Q: The target is the molybdopterin synthase sulfur carrier subunit from Planctomycetota: MVVQVLLFGPQARLVGSPSLPVEILEDRITAARVLATLAESVPQLAASLPASRLAVNHEFAESHTPIKPGDEVALIGMVSGG

The starting minibinder is: MKLSKKQRKELEKIKKRDVVDLHKFIEKNELDKEEVEEIMEIVKDNPELYEALRFYYDFYFGQ

In silico complex, binder last:
Amino acid sequence: MVVQVLLFGPQARLVGSPSLPVEILEDRITAARVLATLAESVPQLAASLPASRLAVNHEFAESHTPIKPGDEVALIGMVSGG
Amino acid sequence: MKLSKKQRKELEKIKKRDVVDLHKFIEKNELDKEEVEEIMEIVKDNPELYEALRFYYDFYFGQ
């Protein structure tokens, strides 16, 4: 499955694009798997990814949240909690 | 500048948990430092939204 991950603000600027395609060959994928794949394949995001979260259909997702075809997936950069 | 009346009405229509529409709102309207600070004050009781806006704020308007 290819997941199109939307990017905003600083992360979109670092990558040079408002979105990234993330290809995951597994049958079932979670938000955590998408984040791990981004960390492996997109070095421009390596510094910000540990504090970042995915939003699925406009709301923050938990690590185990499943990603389905047609879901809108976005990467949200965050400051770590202080 | 402060958010306009029109912008405030648009912001009120965004669901409190809708982090994506909040980012789109900020970027679409090309909000300045003071306007983003106003939104951060509005969402300060939601730590997840605040931390996401703080990341944006620090990058574009921070030290």
């Amino acid at each position: 499955m290819v997941v199109q991950v939307l990017l905003f603000g600083p992360q979109a600027r670092l990558v040079g694009s408002p979105s990234l395609p993330v290809e995951i060959l597994e049958d079932r994928i979670t938000a955590a798997r998408v984040l791990a794949t981004l960390a492996e394949s997109v070095p421009q995001l390596a510094a910000s990814l540990p504090a970042s979260r995915l939003a699925v259909n406009h709301e923050f997702a938990e690590s185990h949240t499943p990603i389905k075809p047609g879901d809108e997936v976005a990467l949200i950069g965050m400051v770590s909690g202080g | 500048m402060k958010l306009s009346k029109k912008q405030r009405k648009e912001l009120e229509k965004i669901k409190k948990r809708d982090v994506v529409d909040l980012h789109k709102f900020i970027e679409k309207n090309e909000l300045d430092k003071e306007e983003v600070e106003e939104i951060m004050e509005i969402v300060k009781d939601n730590p997840e939204l605040y931390e996401a806006l703080r990341f944006y704020y620090d990058f574009y308007f921070g030290q």

A: All structures and binding effects discussed here are computed, not measured.

Q: The binder's Val20 lies against target Phe8 and His58, and its His23 against target Phe8 and Ile76. Can phenylalanine in place of Val20, with valine in place of His23, be regarded as beneficial?

A: No, the pair is predicted to be highly detrimental. No reliable bound arrangement emerges, so contacts cannot explain the loss.

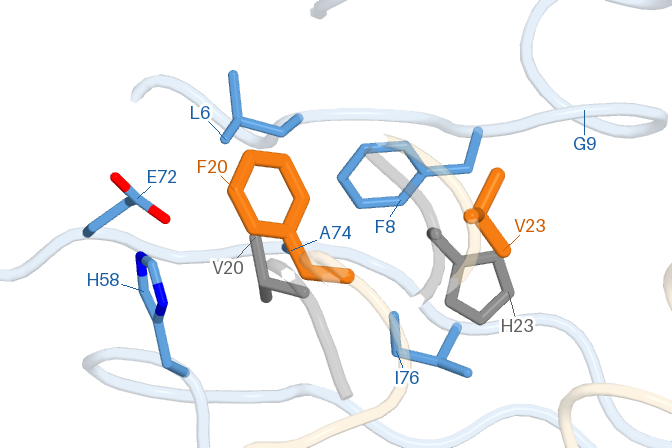
Phenylalanine at 20 and valine at 23, overlaid on the earlier pose near target Phe8, His58 and Ile76, with old side chains gray, new ones orange and target residues blue. These views use one predicted model apiece and draw its polar contacts as dashes; only those that persist from model to model count as bonds in the text.

Q: Binder Ala52 just grazes target Phe60, Ile76, Gly77 and Met78. How does valine in its place fare against the best design so far?

A: It is predicted to fare worse. Valine and binder Glu51 rest on target Met78, but Glu51 loses target Val79, and binder Glu48 loses its salt bridge to target Arg53. The branched side chain may push these neighbors out of position.

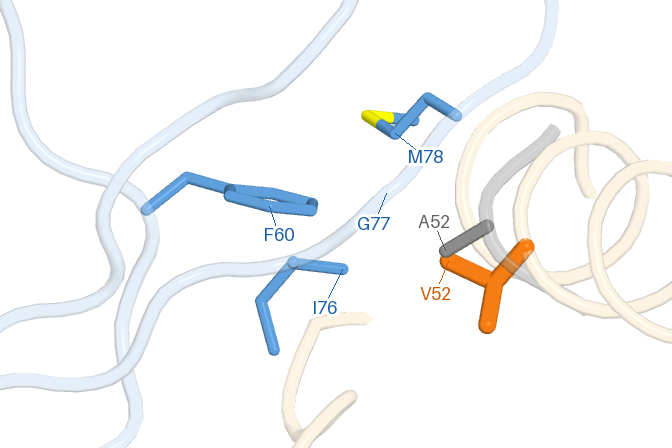
Valine in place of Ala52, with target Phe60, Ile76, Gly77 and Met78.

Q: Binder Asp18 hydrogen-bonds to target His58, while Glu48 meets target Arg53 and Phe60. Do glutamine in place of Asp18 and aspartate in place of Glu48 raise, lower or preserve binding?

A: They lower predicted binding. Asp48 keeps both partners, but Gln18 hardly reaches target His58, and binder His23 leaves target Ile76. Those losses may be the cause, though neither mutation is isolated.

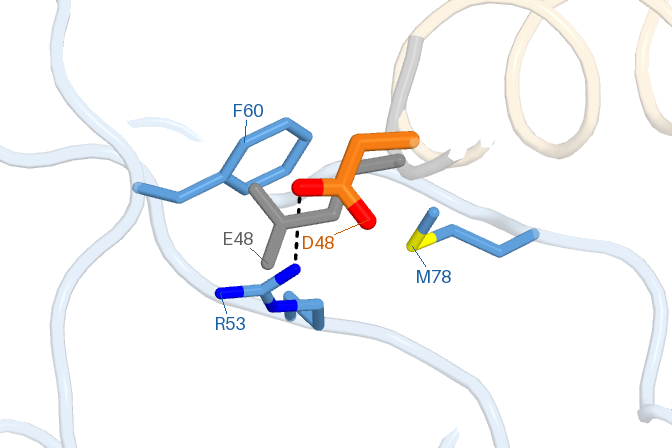
Aspartate in place of Glu48, with target Arg53, Phe60 and Met78.

Q: Is arginine in place of His23, which sits against target Phe8 and Ile76, beneficial?

A: No, it is computed to be very harmful, leaving no dependable pose. A long, charged side chain probably suits this hydrophobic patch less than a compact ring does.

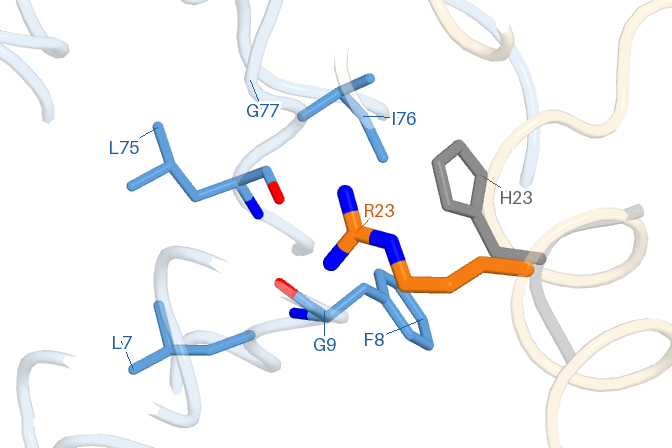
Arginine in place of His23, overlaid on the earlier pose near target Phe8 and Ile76.

Q: Binder Leu49 brushes target Phe60, and binder Tyr56 covers target Gly9. How does a variant with histidine in place of Leu49 and phenylalanine in place of Tyr56 fare?

A: Far worse in the prediction. Its placement is uncertain, so the effect of a more polar residue at 49 and that of the missing hydroxyl at 56 remain unresolved.

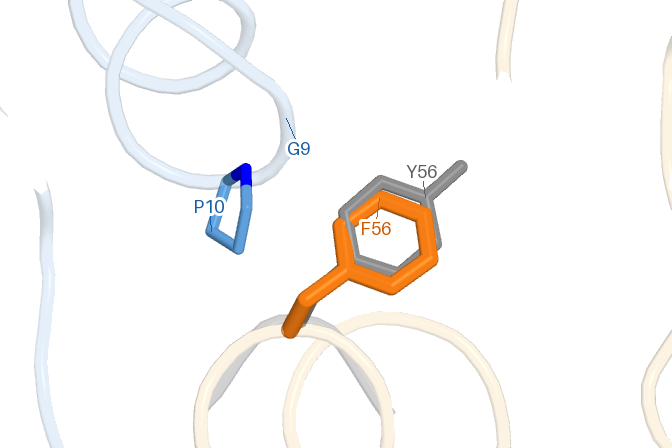
Phenylalanine in place of Tyr56, overlaid on the earlier pose near target Gly9 and Pro10.

Q: Binder Glu27 touches target Phe8 and hydrogen-bonds to the backbone of target Gly9. What does methionine in its place do to binding, alongside tyrosine in place of Leu49, near target Phe60?

A: The pair sharply lowers predicted binding, with no trustworthy complex. Methionine is poorly suited to that hydrogen bond, and tyrosine may crowd its surroundings, but either explanation is tentative.

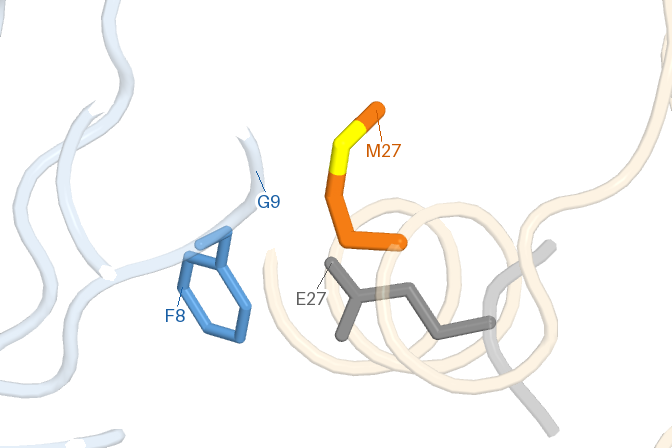
Methionine in place of Glu27, with target Phe8 and Gly9.

Q: The binder's Arg54 and Tyr56 contact target Val79 and Gly9, respectively. Do tyrosine in place of Arg54 and lysine in place of Tyr56 help engagement?

A: No, they are predicted to hurt it. Tyr54 still meets target Val79, but Lys56 only skims target Phe8, Gly9 and Pro10, and binder Phe55 loses target Ser48. A ring probably covers the surface around the glycine better than flexible lysine.

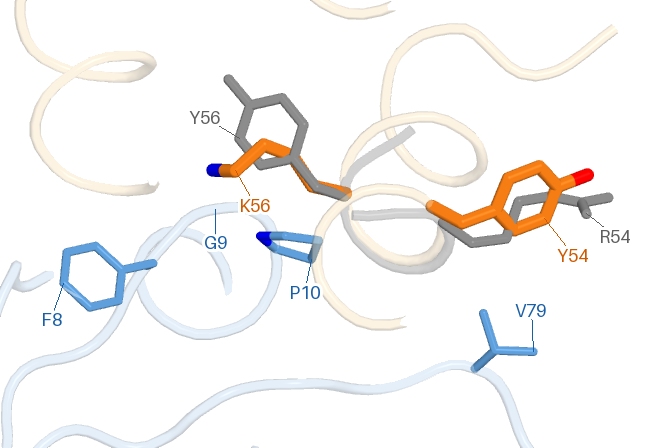
Lysine at 56 and tyrosine at 54, with target Phe8, Gly9, Pro10 and Val79.

Q: Binder Asp21 hydrogen-bonds to target His58, and binder Phe55 nestles among target Pro10, Gln11, Ser48, Gly77 and Met78. How do glycine in place of Asp21 and tyrosine in place of Phe55 fare?

A: They are predicted to fare better, and both carry forward. Gly21 gives up the hydrogen bond, Tyr55 keeps all those partners except Ser48, and binder Lys24 gains a salt bridge to target Glu72. Removing the nearby aspartate may free that lysine, but neither mutation can take sole credit.

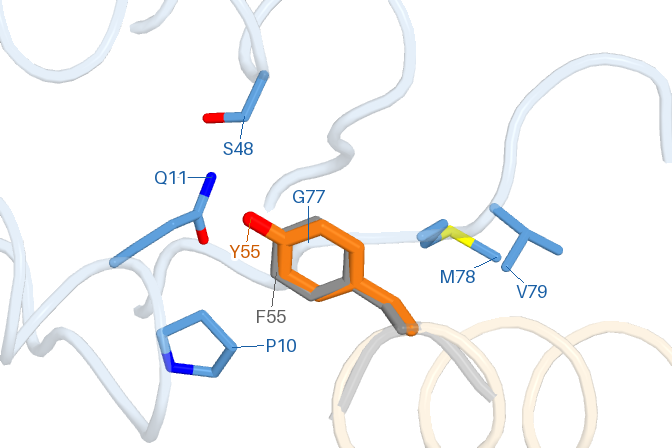
Tyrosine in place of Phe55, with target Pro10, Gln11, Ser48, Gly77 and Met78.

Q: Binder Arg17 leans on target Glu59, and binder Tyr56 on target Gly9. Do lysine in place of Arg17 and tryptophan in place of Tyr56 raise, lower or preserve binding?

A: They roughly preserve predicted binding and are not kept. Lys17 stays on target Glu59, while Trp56 meets target Pro10, which binder Tyr60 loses. Conserving the charge and an aromatic ring plausibly makes this an even trade.

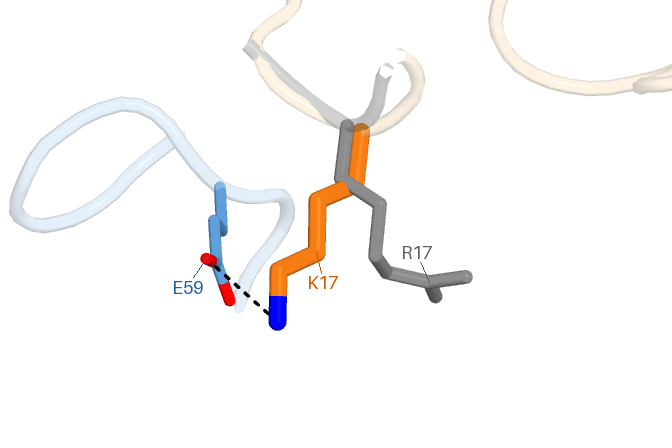
Lysine in place of Arg17, with target Glu59.

Q: Binder Asp18 hydrogen-bonds to target His58, and binder Val20 touches target His58 and Phe8. Are tyrosine in place of Asp18 and glutamate in place of Val20 beneficial?

A: No, the prediction is strongly unfavorable, with no well-defined docking. Losing the aspartate's hydrogen bond or placing a charge against target Phe8 could each contribute.

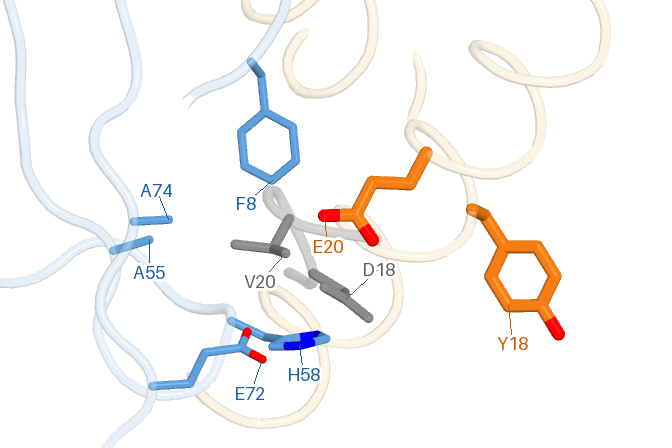
Tyrosine at 18 and glutamate at 20, overlaid on the earlier pose near target Phe8, His58 and Glu72.

Q: How does valine in place of His23, the ring against target Phe8 and Ile76, fare on its own?

A: Far worse, as modelled. Valine retains only Phe8, and the binder shifts. Its Val19 trades target Ile76 for Glu59, while its Glu51 and Ala52 take over target Arg53 and Phe60 from Glu48. The histidine apparently helps seat the whole binder.

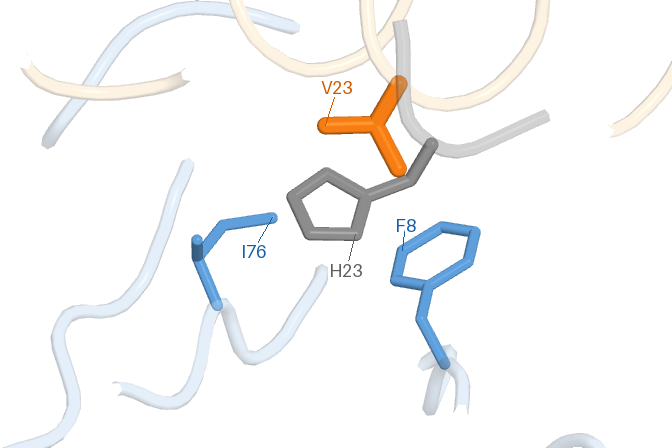
Valine in place of His23, with target Phe8 and Ile76.

Q: Binder Val19 contacts target Phe60 and Ile76 and shares a backbone hydrogen bond with target His58; binder Leu49 grazes Phe60. Which way do proline in place of Val19 and valine in place of Leu49 move binding?

A: They raise predicted binding, and both join the best design so far. Pro19 keeps the hydrophobic contacts without the hydrogen bond, and Val49 remains peripheral. Binder Glu48 gains target Met78, while binder Arg17 slips off target Glu59. Proline may steady the start of the second helix, though its contribution is not isolated.

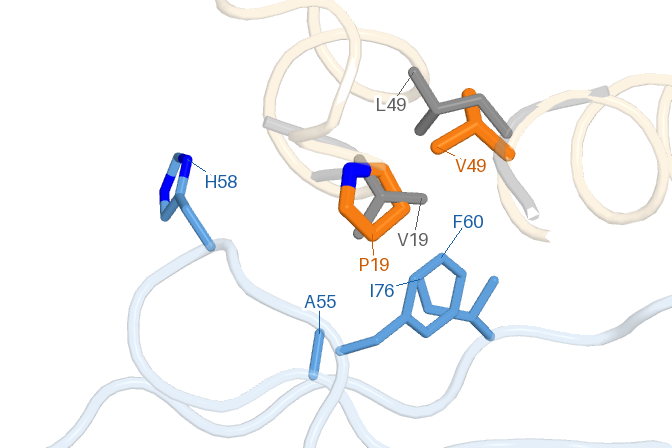
Proline at 19 and valine at 49, with target His58, Phe60 and Ile76.

Q: Binder Glu48 pairs with target Arg53 and touches target Phe60 and Met78; binder Glu51 lies on target Val79, their backbones hydrogen-bonded. Do isoleucine in place of Glu48 and proline in place of Glu51 benefit engagement?

A: No, a large loss is predicted. Ile48 retains only Phe60, while Pro51 keeps the backbone bond and rests on Met78. The missing salt bridge, or proline straining the fourth helix, may be responsible.

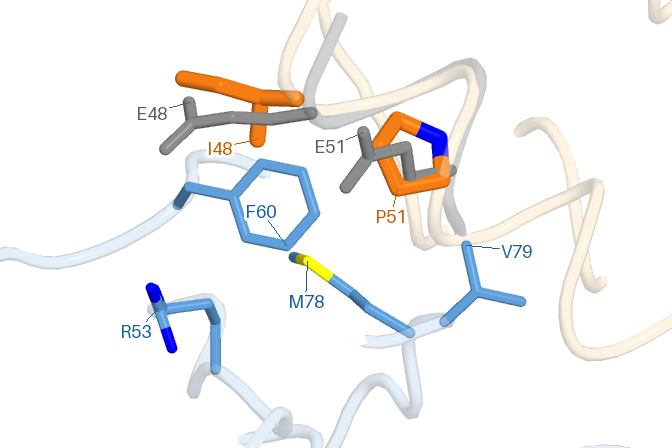
Proline at 51 and isoleucine at 48, with target Arg53, Phe60, Met78 and Val79.

Q: How does arginine in place of Glu48, the partner of target Arg53, fare together with proline in place of Ala52, which lightly touches the target's Ile76 and Met78 region?

A: They are predicted to fare far worse. Arg48 keeps only target Phe60, and Pro52 presses on target Ile76 and Met78. Target Val79 loses its bond to binder Glu51 and its contact with binder Arg54, while binder Tyr55 swaps target Gln11 for Val79. Charge repulsion and helix distortion are both plausible.

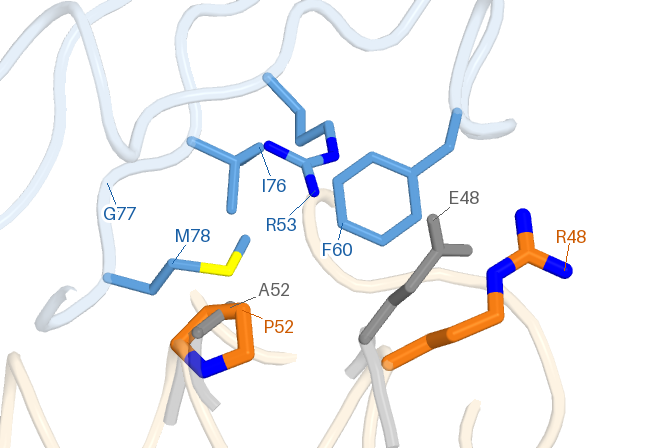
Proline at 52 and arginine at 48, with target Arg53, Phe60, Ile76 and Met78.

Q: Binder Lys24 lies along target Phe8 and pairs with target Glu72. Does phenylalanine in its place, with histidine in place of the lightly contacting Ala52, raise, lower or preserve binding?

A: It greatly lowers expected binding, and no credible pose remains. Phenylalanine cannot form the salt bridge, and histidine may be too large for position 52.

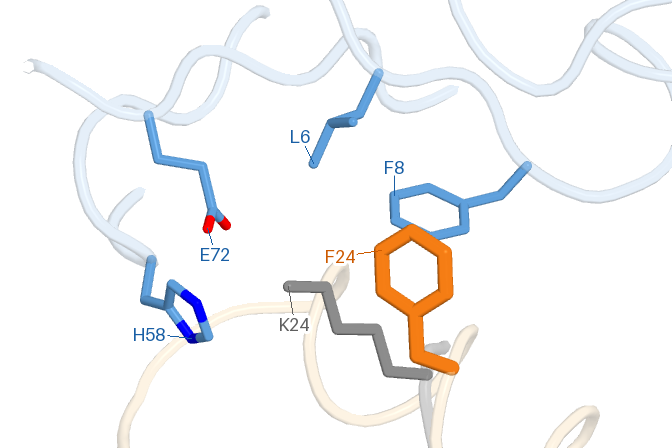
Phenylalanine in place of Lys24, overlaid on the earlier pose near target Phe8 and Glu72.

Q: Binder Tyr60 covers target Gly9 and Pro10 and hydrogen-bonds to that glycine's backbone. Can methionine in its place be regarded as beneficial?

A: Yes, it is predicted to be beneficial, and it is kept. Met60 drops the hydrogen bond but holds both contacts and adds target Arg13. Binder Tyr56 gains target Pro10, and binder Phe59 gains target Leu14. The flexible side chain seems to let this end of the helix fit more snugly.

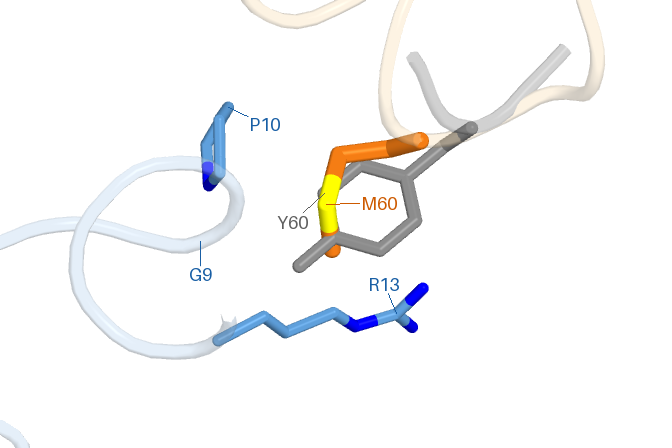
Methionine in place of Tyr60, with target Gly9, Pro10 and Arg13.

Q: How does serine in place of Ala52, at the fringe of target Phe60, Ile76, Gly77 and Met78, compare with the best design so far?

A: It fares worse in the prediction. Serine no longer brushes Phe60, and binder His23 loses target Ile76. Even a hydroxyl may be unwelcome in this tight, largely nonpolar space.

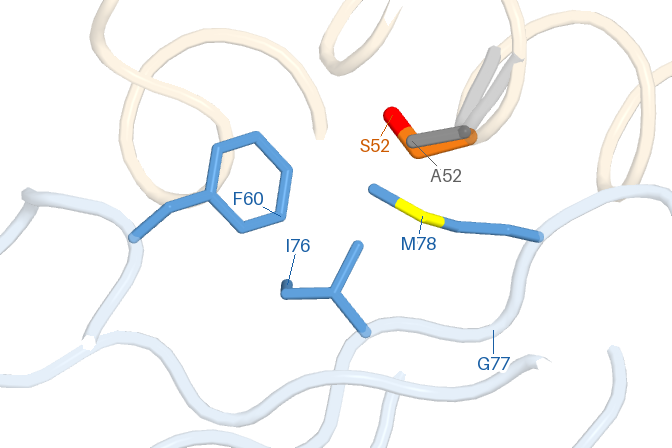
Serine in place of Ala52, with target Phe60, Ile76, Gly77 and Met78.

Q: Binder Glu27 touches target Phe8 and bonds to the backbone of target Gly9. What does aspartate in its place do to binding?

A: It roughly preserves computed binding and is not adopted. Asp27 keeps the hydrogen bond but loses Phe8, and binder Phe59 loses target Arg13. The bond may matter more than side-chain length.

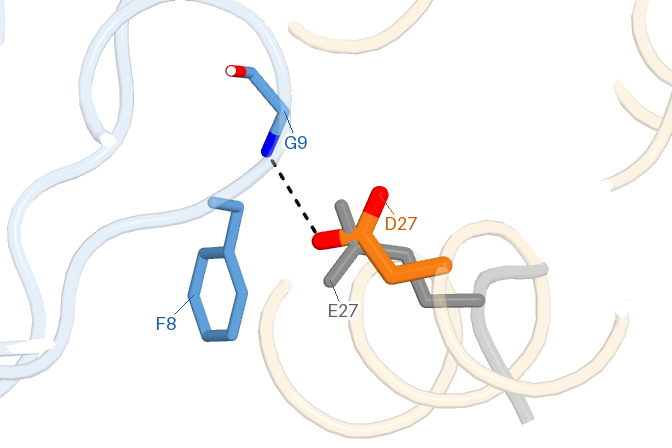
Aspartate in place of Glu27, with target Phe8 and Gly9.

Q: Binder Phe59 spans target Pro10, Arg13 and Leu14. Is asparagine in its place beneficial?

A: No, it is predicted to be inconsequential, so phenylalanine stays. Asn59 touches only Pro10, suggesting that the ring's outer contacts add little.

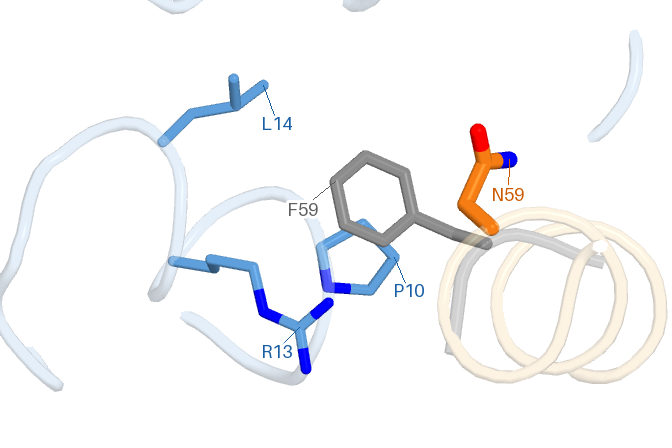
Asparagine in place of Phe59, with target Pro10, Arg13 and Leu14.

Q: Which design is best overall?

A: The one carrying Pro19, Gly21, Val49, Tyr55 and Met60. Its interface is confidently modelled, and it is predicted to fare far better than the start: MKLSKKQRKELEKIKKRDPVGLHKFIEKNELDKEEVEEIMEIVKDNPEVYEALRYYYDFMFGQ

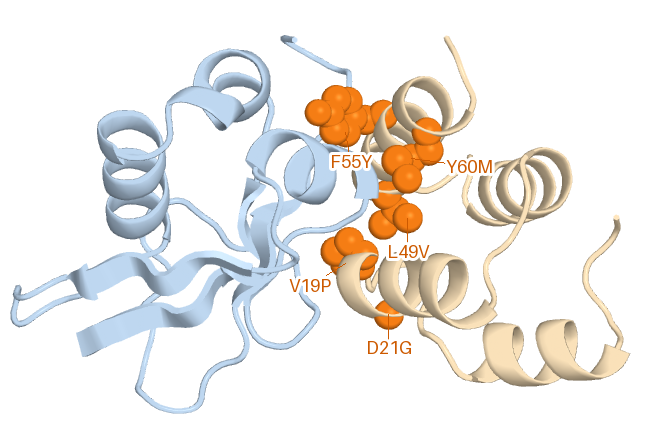
The final complex, with the target pale blue, the binder pale orange and side chains that differ from the start as orange spheres.

Q: What does this target want from a binder?

A: The predictions favor compact side chains over the target's Phe8, Phe60 and Ile76, most clearly histidine at binder position 23, supported by Pro19. They also favor keeping polar partners around that patch: aspartate at 18 for target His58, lysine at 24 for target Glu72, either acidic residue at 27 for the target's Gly9 backbone, and glutamate at 48 for target Arg53. Most evidence for these partners comes from paired mutations, as does that for Pro19, Gly21, Val49 and Tyr55.

Around target Gly9 and Pro10, the predictions favor aromatic rings at binder positions 55 and 56 and methionine at 60, while 59 is more tolerant. Position 52 does best as alanine. They disfavor larger residues there, and valine or arginine at 23. With less certainty about the individual mutation, they also disfavor bulk or charge at 20, rings at 49, proline at 51 or 52, and loss of the negative charge at 48.